# Substitutions in a nanobody against bacterial peroxiredoxin

The target was a bacterial peroxiredoxin: MMENNKKMLVFCGSDDPSKSFPPFMLGCGAQAMDMELTLFFTLSGLNIIRRGYAERIQLPGAPKTLPEFLQIAKENGARFIACSAAFPILGIKGDDFIEGVEYGGIAEFVSLAEEADVVLTFC

The starting nanobody, numbered sequentially rather than by an antibody scheme, was: QVQLVESGGGSVQAGGSLRLSCAASGNTSSIDFMGWFRQGPGKEREGVASIFLSVGLTYYTDSVKGRFTISQDNAKNTIYLQMNSLKPEDTAMYFCAGWRDNKEVSRELDEVEYWGRGTQVTVSS

All structures and binding outcomes here were computed predictions, with no experiments behind them.

## S106→L

According to the prediction, S106→L in CDR3 made the binder worse at holding the target. The serine had formed a backbone-to-backbone hydrogen bond with Y103, in a strand of the target, whereas the leucine candidate could not be placed reliably. Leucine has the same backbone groups, so its bulk or conformational preferences may have been the difficulty. The starting design remained the parent sequence, the one on which the next candidate was built.

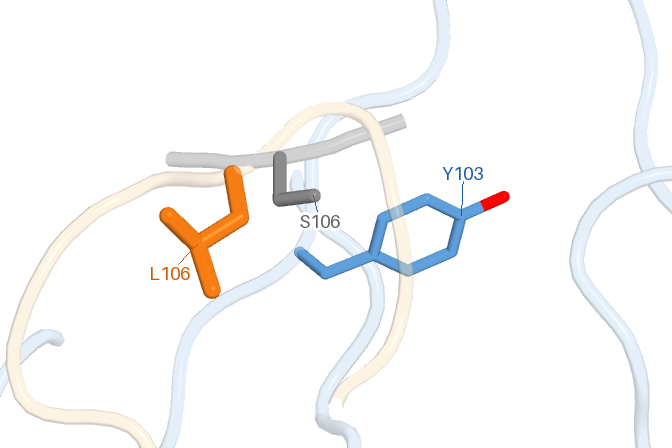
S106→L beside target Y103, with the old side chain in gray, the new one in orange and the target residue in blue. Dashes in these pictures mark polar contacts in a single prediction; the description keeps to bonds found in a majority of the models.

## D101→P

The binder bearing D101→P in CDR3 was predicted to engage the target less tightly than the parent sequence did. The aspartate had rested against target G105 and hydrogen-bonded to the backbone of target I106. Proline lacks a polar side chain and restricts the backbone, and either property might explain why no convincing complex emerged. The aspartate stayed.

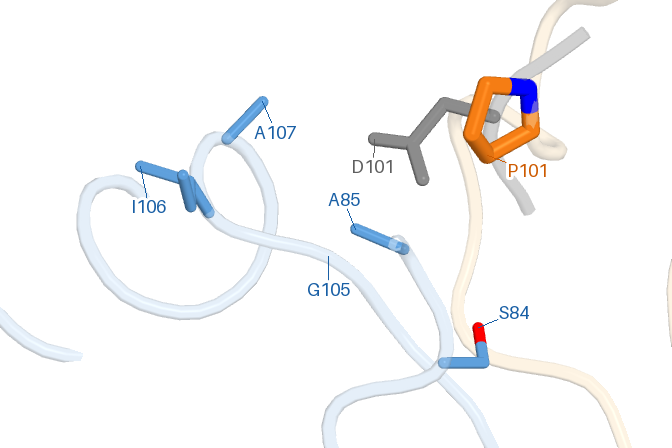
D101→P with target S84, A85, G105, I106 and A107.

## V105→H

The sequence containing V105→H in CDR3 bound the modelled target with roughly unchanged tightness. Valine had leaned on target E102. Histidine touched and hydrogen-bonded to target R79, E102 and E108, while binder D101 gained a hydrogen bond to the backbone of target A107. The cost of taking these polar groups out of water may have cancelled the benefit, and the substitution was not kept.

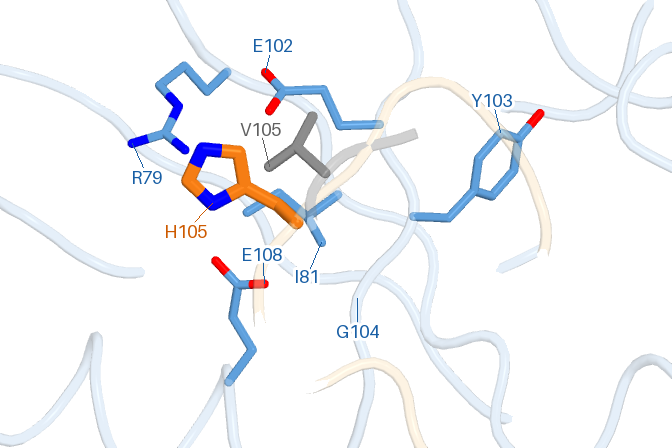
V105→H among target residues including R79, I81, E102 and E108.

## E104→V

As a result of E104→V in CDR3, predicted affinity was essentially neither gained nor lost. The glutamate had only grazed target Y103, and valine made similarly faint contact with target Y103 and E108. This position seemed too peripheral for the loss of its charge to matter, and the parent sequence was unchanged.

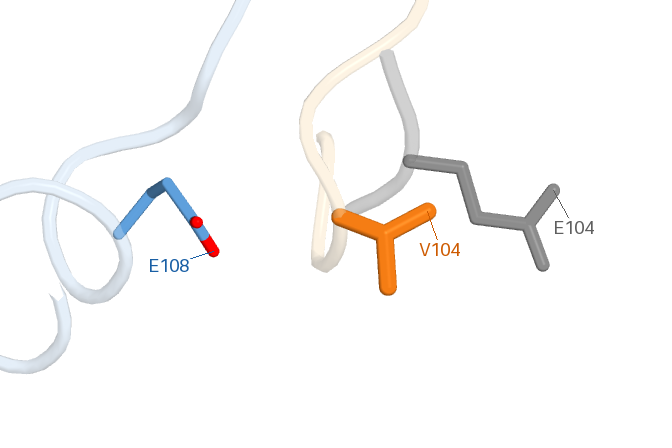
E104→V near target E108.

## S50→I

Under S50→I in CDR2, the computed interface became far weaker. The small serine had sat against I89 in a target helix, but with isoleucine the binder found no dependable placement. Although a hydrophobic partner for a target isoleucine looks attractive, there was probably too little room for a larger side chain. Serine was retained.

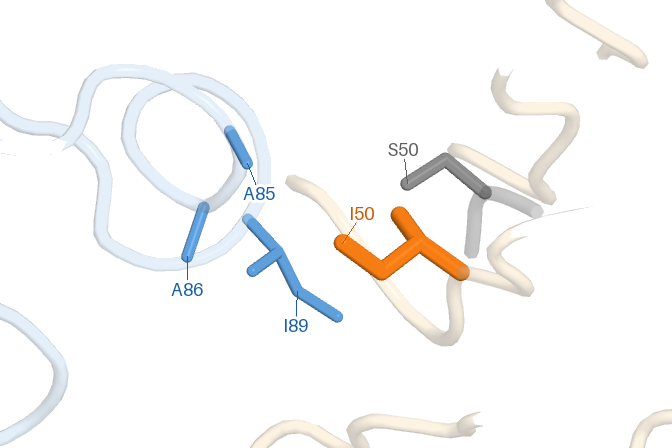
S50→I with target A85, A86 and I89.

## D101→G

The prediction was that D101→G left the binder far worse at holding the target, and the candidate was dropped. Glycine removed the side chain that had met target G105 and bonded to the backbone of target I106, and the binding geometry became uncertain. Together with the proline result, this suggested that the aspartate helped anchor CDR3 to that target loop.

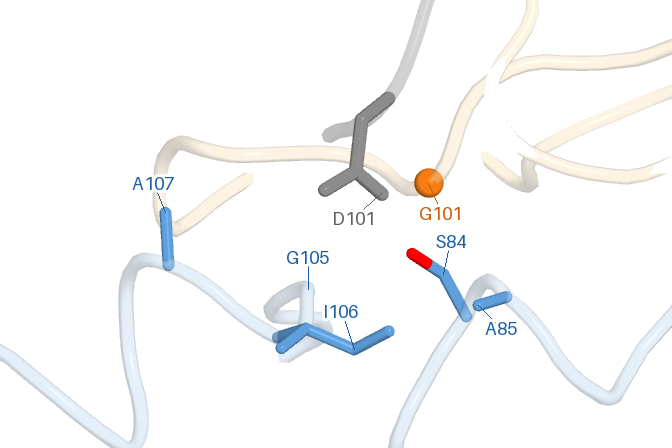
D101→G with target S84, A85 and the G105 to A107 segment.

## N102→L

With N102→L in CDR3, the binder was expected to engage the target more tightly than the parent sequence did. Asparagine had contacted target G104 and shared a backbone hydrogen bond with target G105. Leucine gave up that bond but lay across both Y103 and G104 of the target, and binder D101 gained packing against target I106. Covering the strand with a nonpolar side chain plausibly outweighed the lost bond. This candidate became the parent sequence.

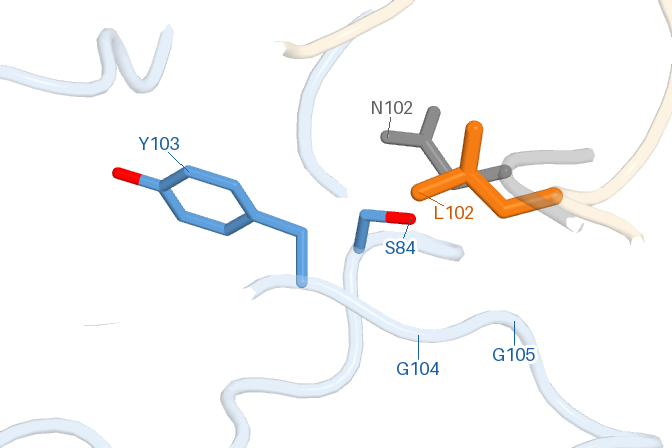
N102→L with target S84, Y103, G104 and G105.

## L102→G

The sequence containing L102→G bound the target far more loosely in the prediction. Glycine restored the backbone hydrogen bond with target G105 but lost leucine's packing against target Y103 and G104. Elsewhere, binder L109 reached target G94, while binder Y59 lost contact with target A85. Side-chain coverage appeared to be worth more here than the bond, and leucine stayed.

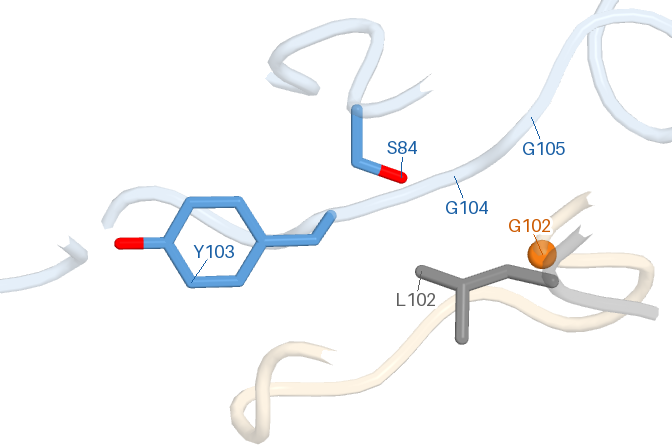
L102→G beside target S84, Y103, G104 and G105.

## Y59→G and S106→A

As a result of Y59→G in CDR2 and S106→A in CDR3, a great deal of predicted affinity was lost. The tyrosine had covered target A85 and A86, and the serine had paired with the backbone of target Y103. The candidate yielded no trustworthy bound structure. Removing a broad aromatic surface could well be costly, but the effects of the two substitutions could not be separated. Neither was kept.

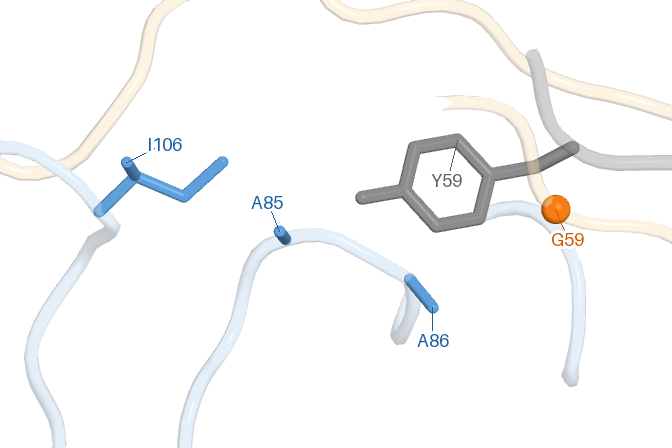
Y59→G with target A85, A86 and I106.

## F33→W

Under F33→W in CDR1, the modelled interface became stronger. Tryptophan touched target A85 and I106, just as phenylalanine had in the parent sequence, and binder L57 in CDR2 now also met target I106. The larger ring probably filled the space over this hydrophobic patch more completely. W33 joined L102 in the parent sequence.

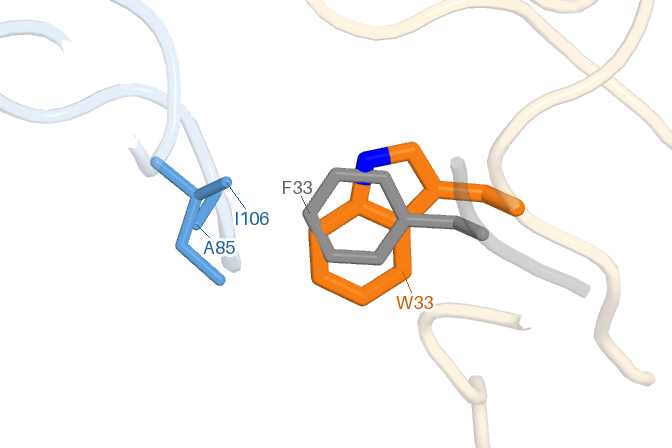
F33→W with target A85 and I106.

## S106→R

According to the prediction, S106→R made the binder much worse at holding the target. Arginine preserved serine's backbone hydrogen bond with target Y103, so the contacts did not explain the drop. As with leucine earlier, a large side chain may have suited this part of CDR3 poorly. The serine remained.

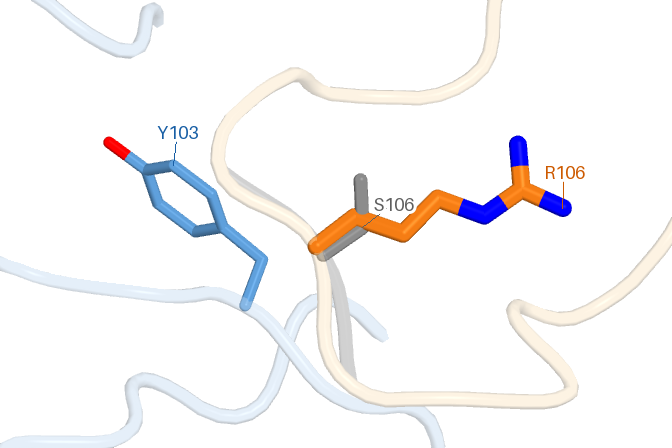
S106→R beside target Y103.

## E108→L

The binder bearing E108→L in its CDR3 was computed to engage the target less tightly than the parent sequence did. Glutamate and leucine both merely brushed target Y103, leaving no clear cause among the contacts. The substitution was discarded.

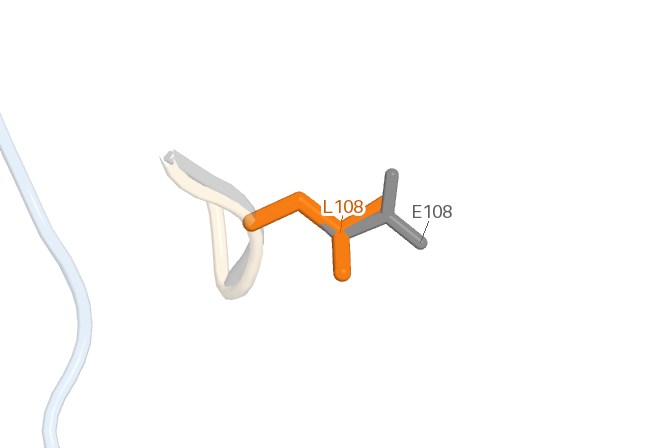
E108→L in the binder, with no target residue close enough to be drawn.

## L102→V

The sequence containing L102→V was predicted to bind far more loosely and was set aside. Valine still touched target G104 but no longer reached target Y103, and binder D101 lost its packing against target I106. Being hydrophobic was evidently not enough. Valine is shorter than leucine and branches closer to the backbone, which probably kept it from spanning the strand.

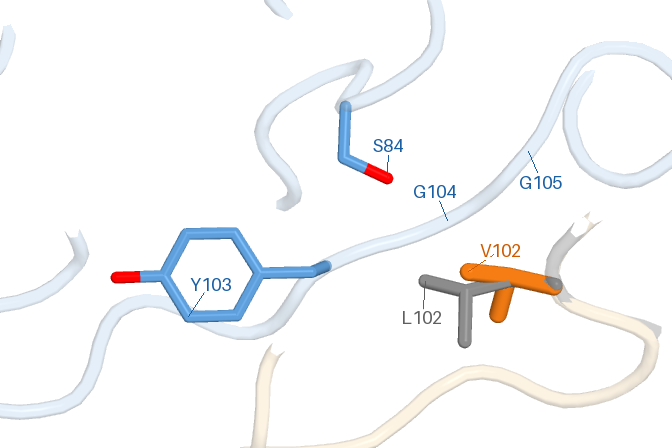
L102→V with target S84, Y103, G104 and G105.

## L102→Q

With L102→Q, computed affinity toward the target was lost. Glutamine kept the contacts with target Y103 and G104 and recovered the backbone hydrogen bond with target G105, while binder V112 gained contact with target P88. These additions did not account for a decline, though a polar amide may be more costly to bury here than leucine's hydrocarbon. Leucine was retained.

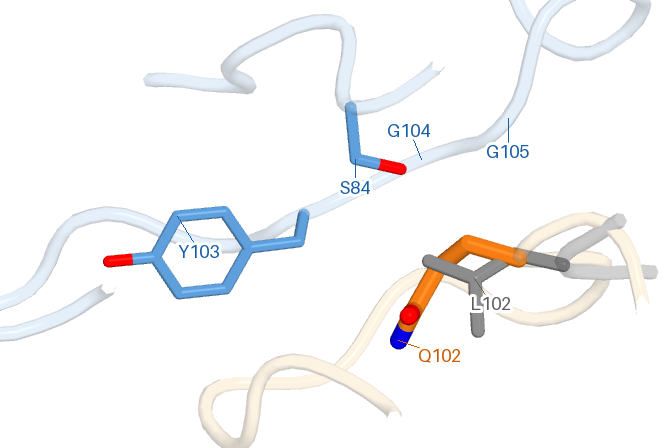
L102→Q near target S84, Y103, G104 and G105.

## L109→I

Under L109→I in CDR3, the predicted interface became much weaker. Leucine had nestled among target F87, K93 and Y103. Isoleucine touched the same residues and target G94 as well, so no missing contact explained the result. Moving the branch point may have spoiled the fit against the aromatic rings or strained the loop. The parent sequence kept L109.

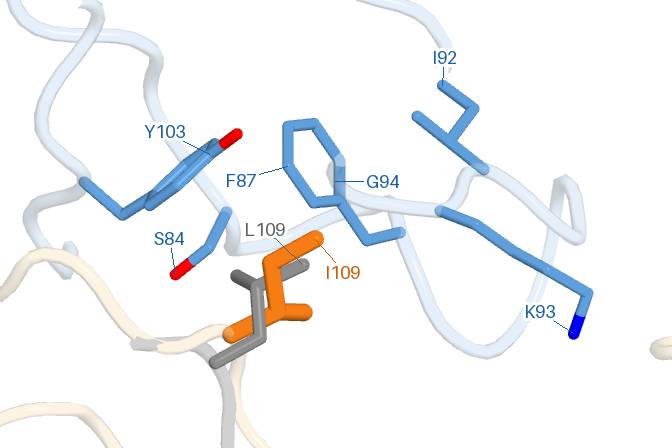
L109→I among target residues including F87, K93, G94 and Y103.

## R107→K and D110→I

In the prediction, R107→K and D110→I together made the binder better at holding the target. Both lay in CDR3, at or beyond the edge of the interface. Arginine had skimmed target G100, E102 and Y103, and lysine skimmed only target E102 and Y103. Neither residue at binder position 110 made lasting contact with the target. The contacts left the gain unexplained, and neither substitution could be credited alone. Both entered the parent sequence.

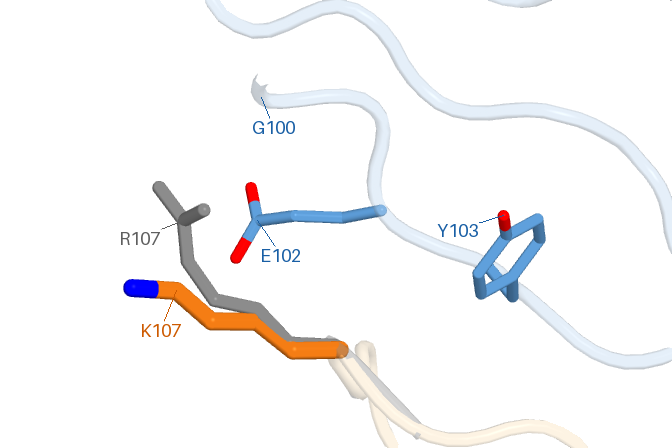
R107→K with target G100, E102 and Y103.

## F52→W and S106→E

The binder bearing F52→W in CDR2 and S106→E in CDR3 was expected to engage the target far less tightly than the parent sequence did. Phenylalanine had pressed against target I106, and serine had bonded to the backbone of target Y103. With both replaced, the binder could not be positioned with confidence. Earlier losses at binder position 106 made the glutamate a suspect, but crowding by tryptophan was also possible. Neither was carried forward.

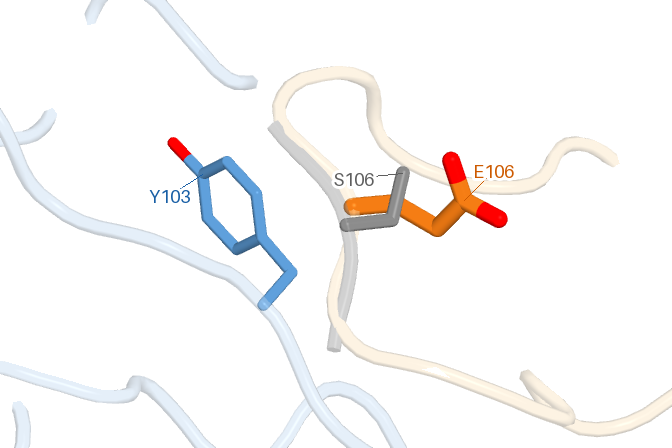
S106→E beside target Y103.

## S50→F

The sequence containing S50→F bound the modelled target far more loosely and was rejected. Serine had fitted against target I89, whereas phenylalanine gave no reliable arrangement of the complex. This echoed the isoleucine result and supported the idea of a tight space at this CDR2 position.

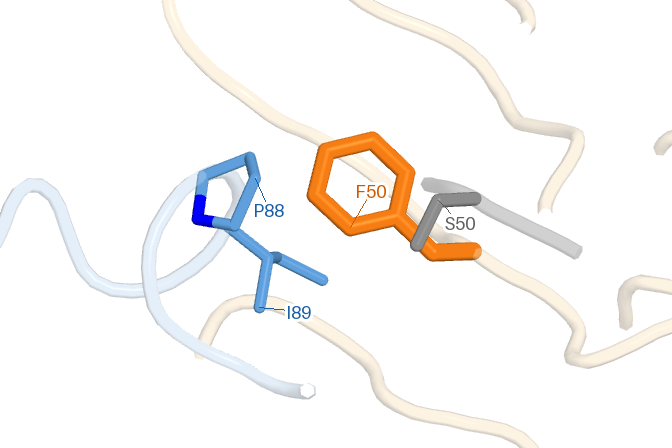
S50→F with target P88 and I89.

## The final design: F33→W, N102→L, R107→K and D110→I

The best design overall was: QVQLVESGGGSVQAGGSLRLSCAASGNTSSIDWMGWFRQGPGKEREGVASIFLSVGLTYYTDSVKGRFTISQDNAKNTIYLQMNSLKPEDTAMYFCAGWRDLKEVSKELIEVEYWGRGTQVTVSS

It was predicted to bind far better than the starting nanobody, and its interface was modelled with confidence.

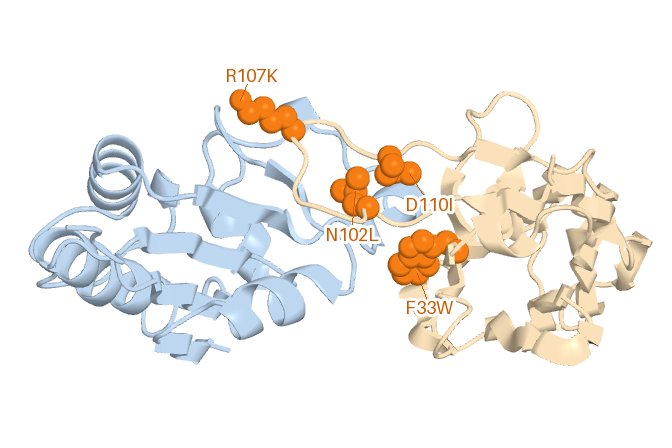
The whole final complex, with the target in pale blue, the binder in pale orange and the side chains that differ from the start as orange spheres.

## What this target wants from a binder

The predictions favored aromatic and nonpolar cover over the target's A85 to I89 stretch and nearby I106. Binder W33, F52 and L57 gathered around target I106, with tryptophan preferred to phenylalanine at position 33. Binder Y59 covered target A85 and A86, while binder F37 and W99 met target P88, although these last two binder positions were never varied. Against target I89, the small serine at binder position 50 did far better than bulky hydrophobic residues.

Along the target's E102 to I106 segment, the predictions favored a closely fitted CDR3. That meant aspartate at binder position 101 to bond to the target backbone, leucine at 102 to lie across the strand, and serine at 106 where the backbones paired. Leucine at binder position 109 suited the site formed by target F87, K93 and Y103. Binder positions 104 and 105 tolerated the substitutions tried, binder E108 was preferred to leucine, and binder K107 and I110 were supported only as a pair.

The predictions argued against adding bulk at binder positions 50 or 106, removing the aspartate at 101, or exchanging the leucines at 102 and 109 even for close relatives. Extra hydrogen bonds and added contacts did not reliably improve predicted binding, and side-chain shape appeared to be the better guide.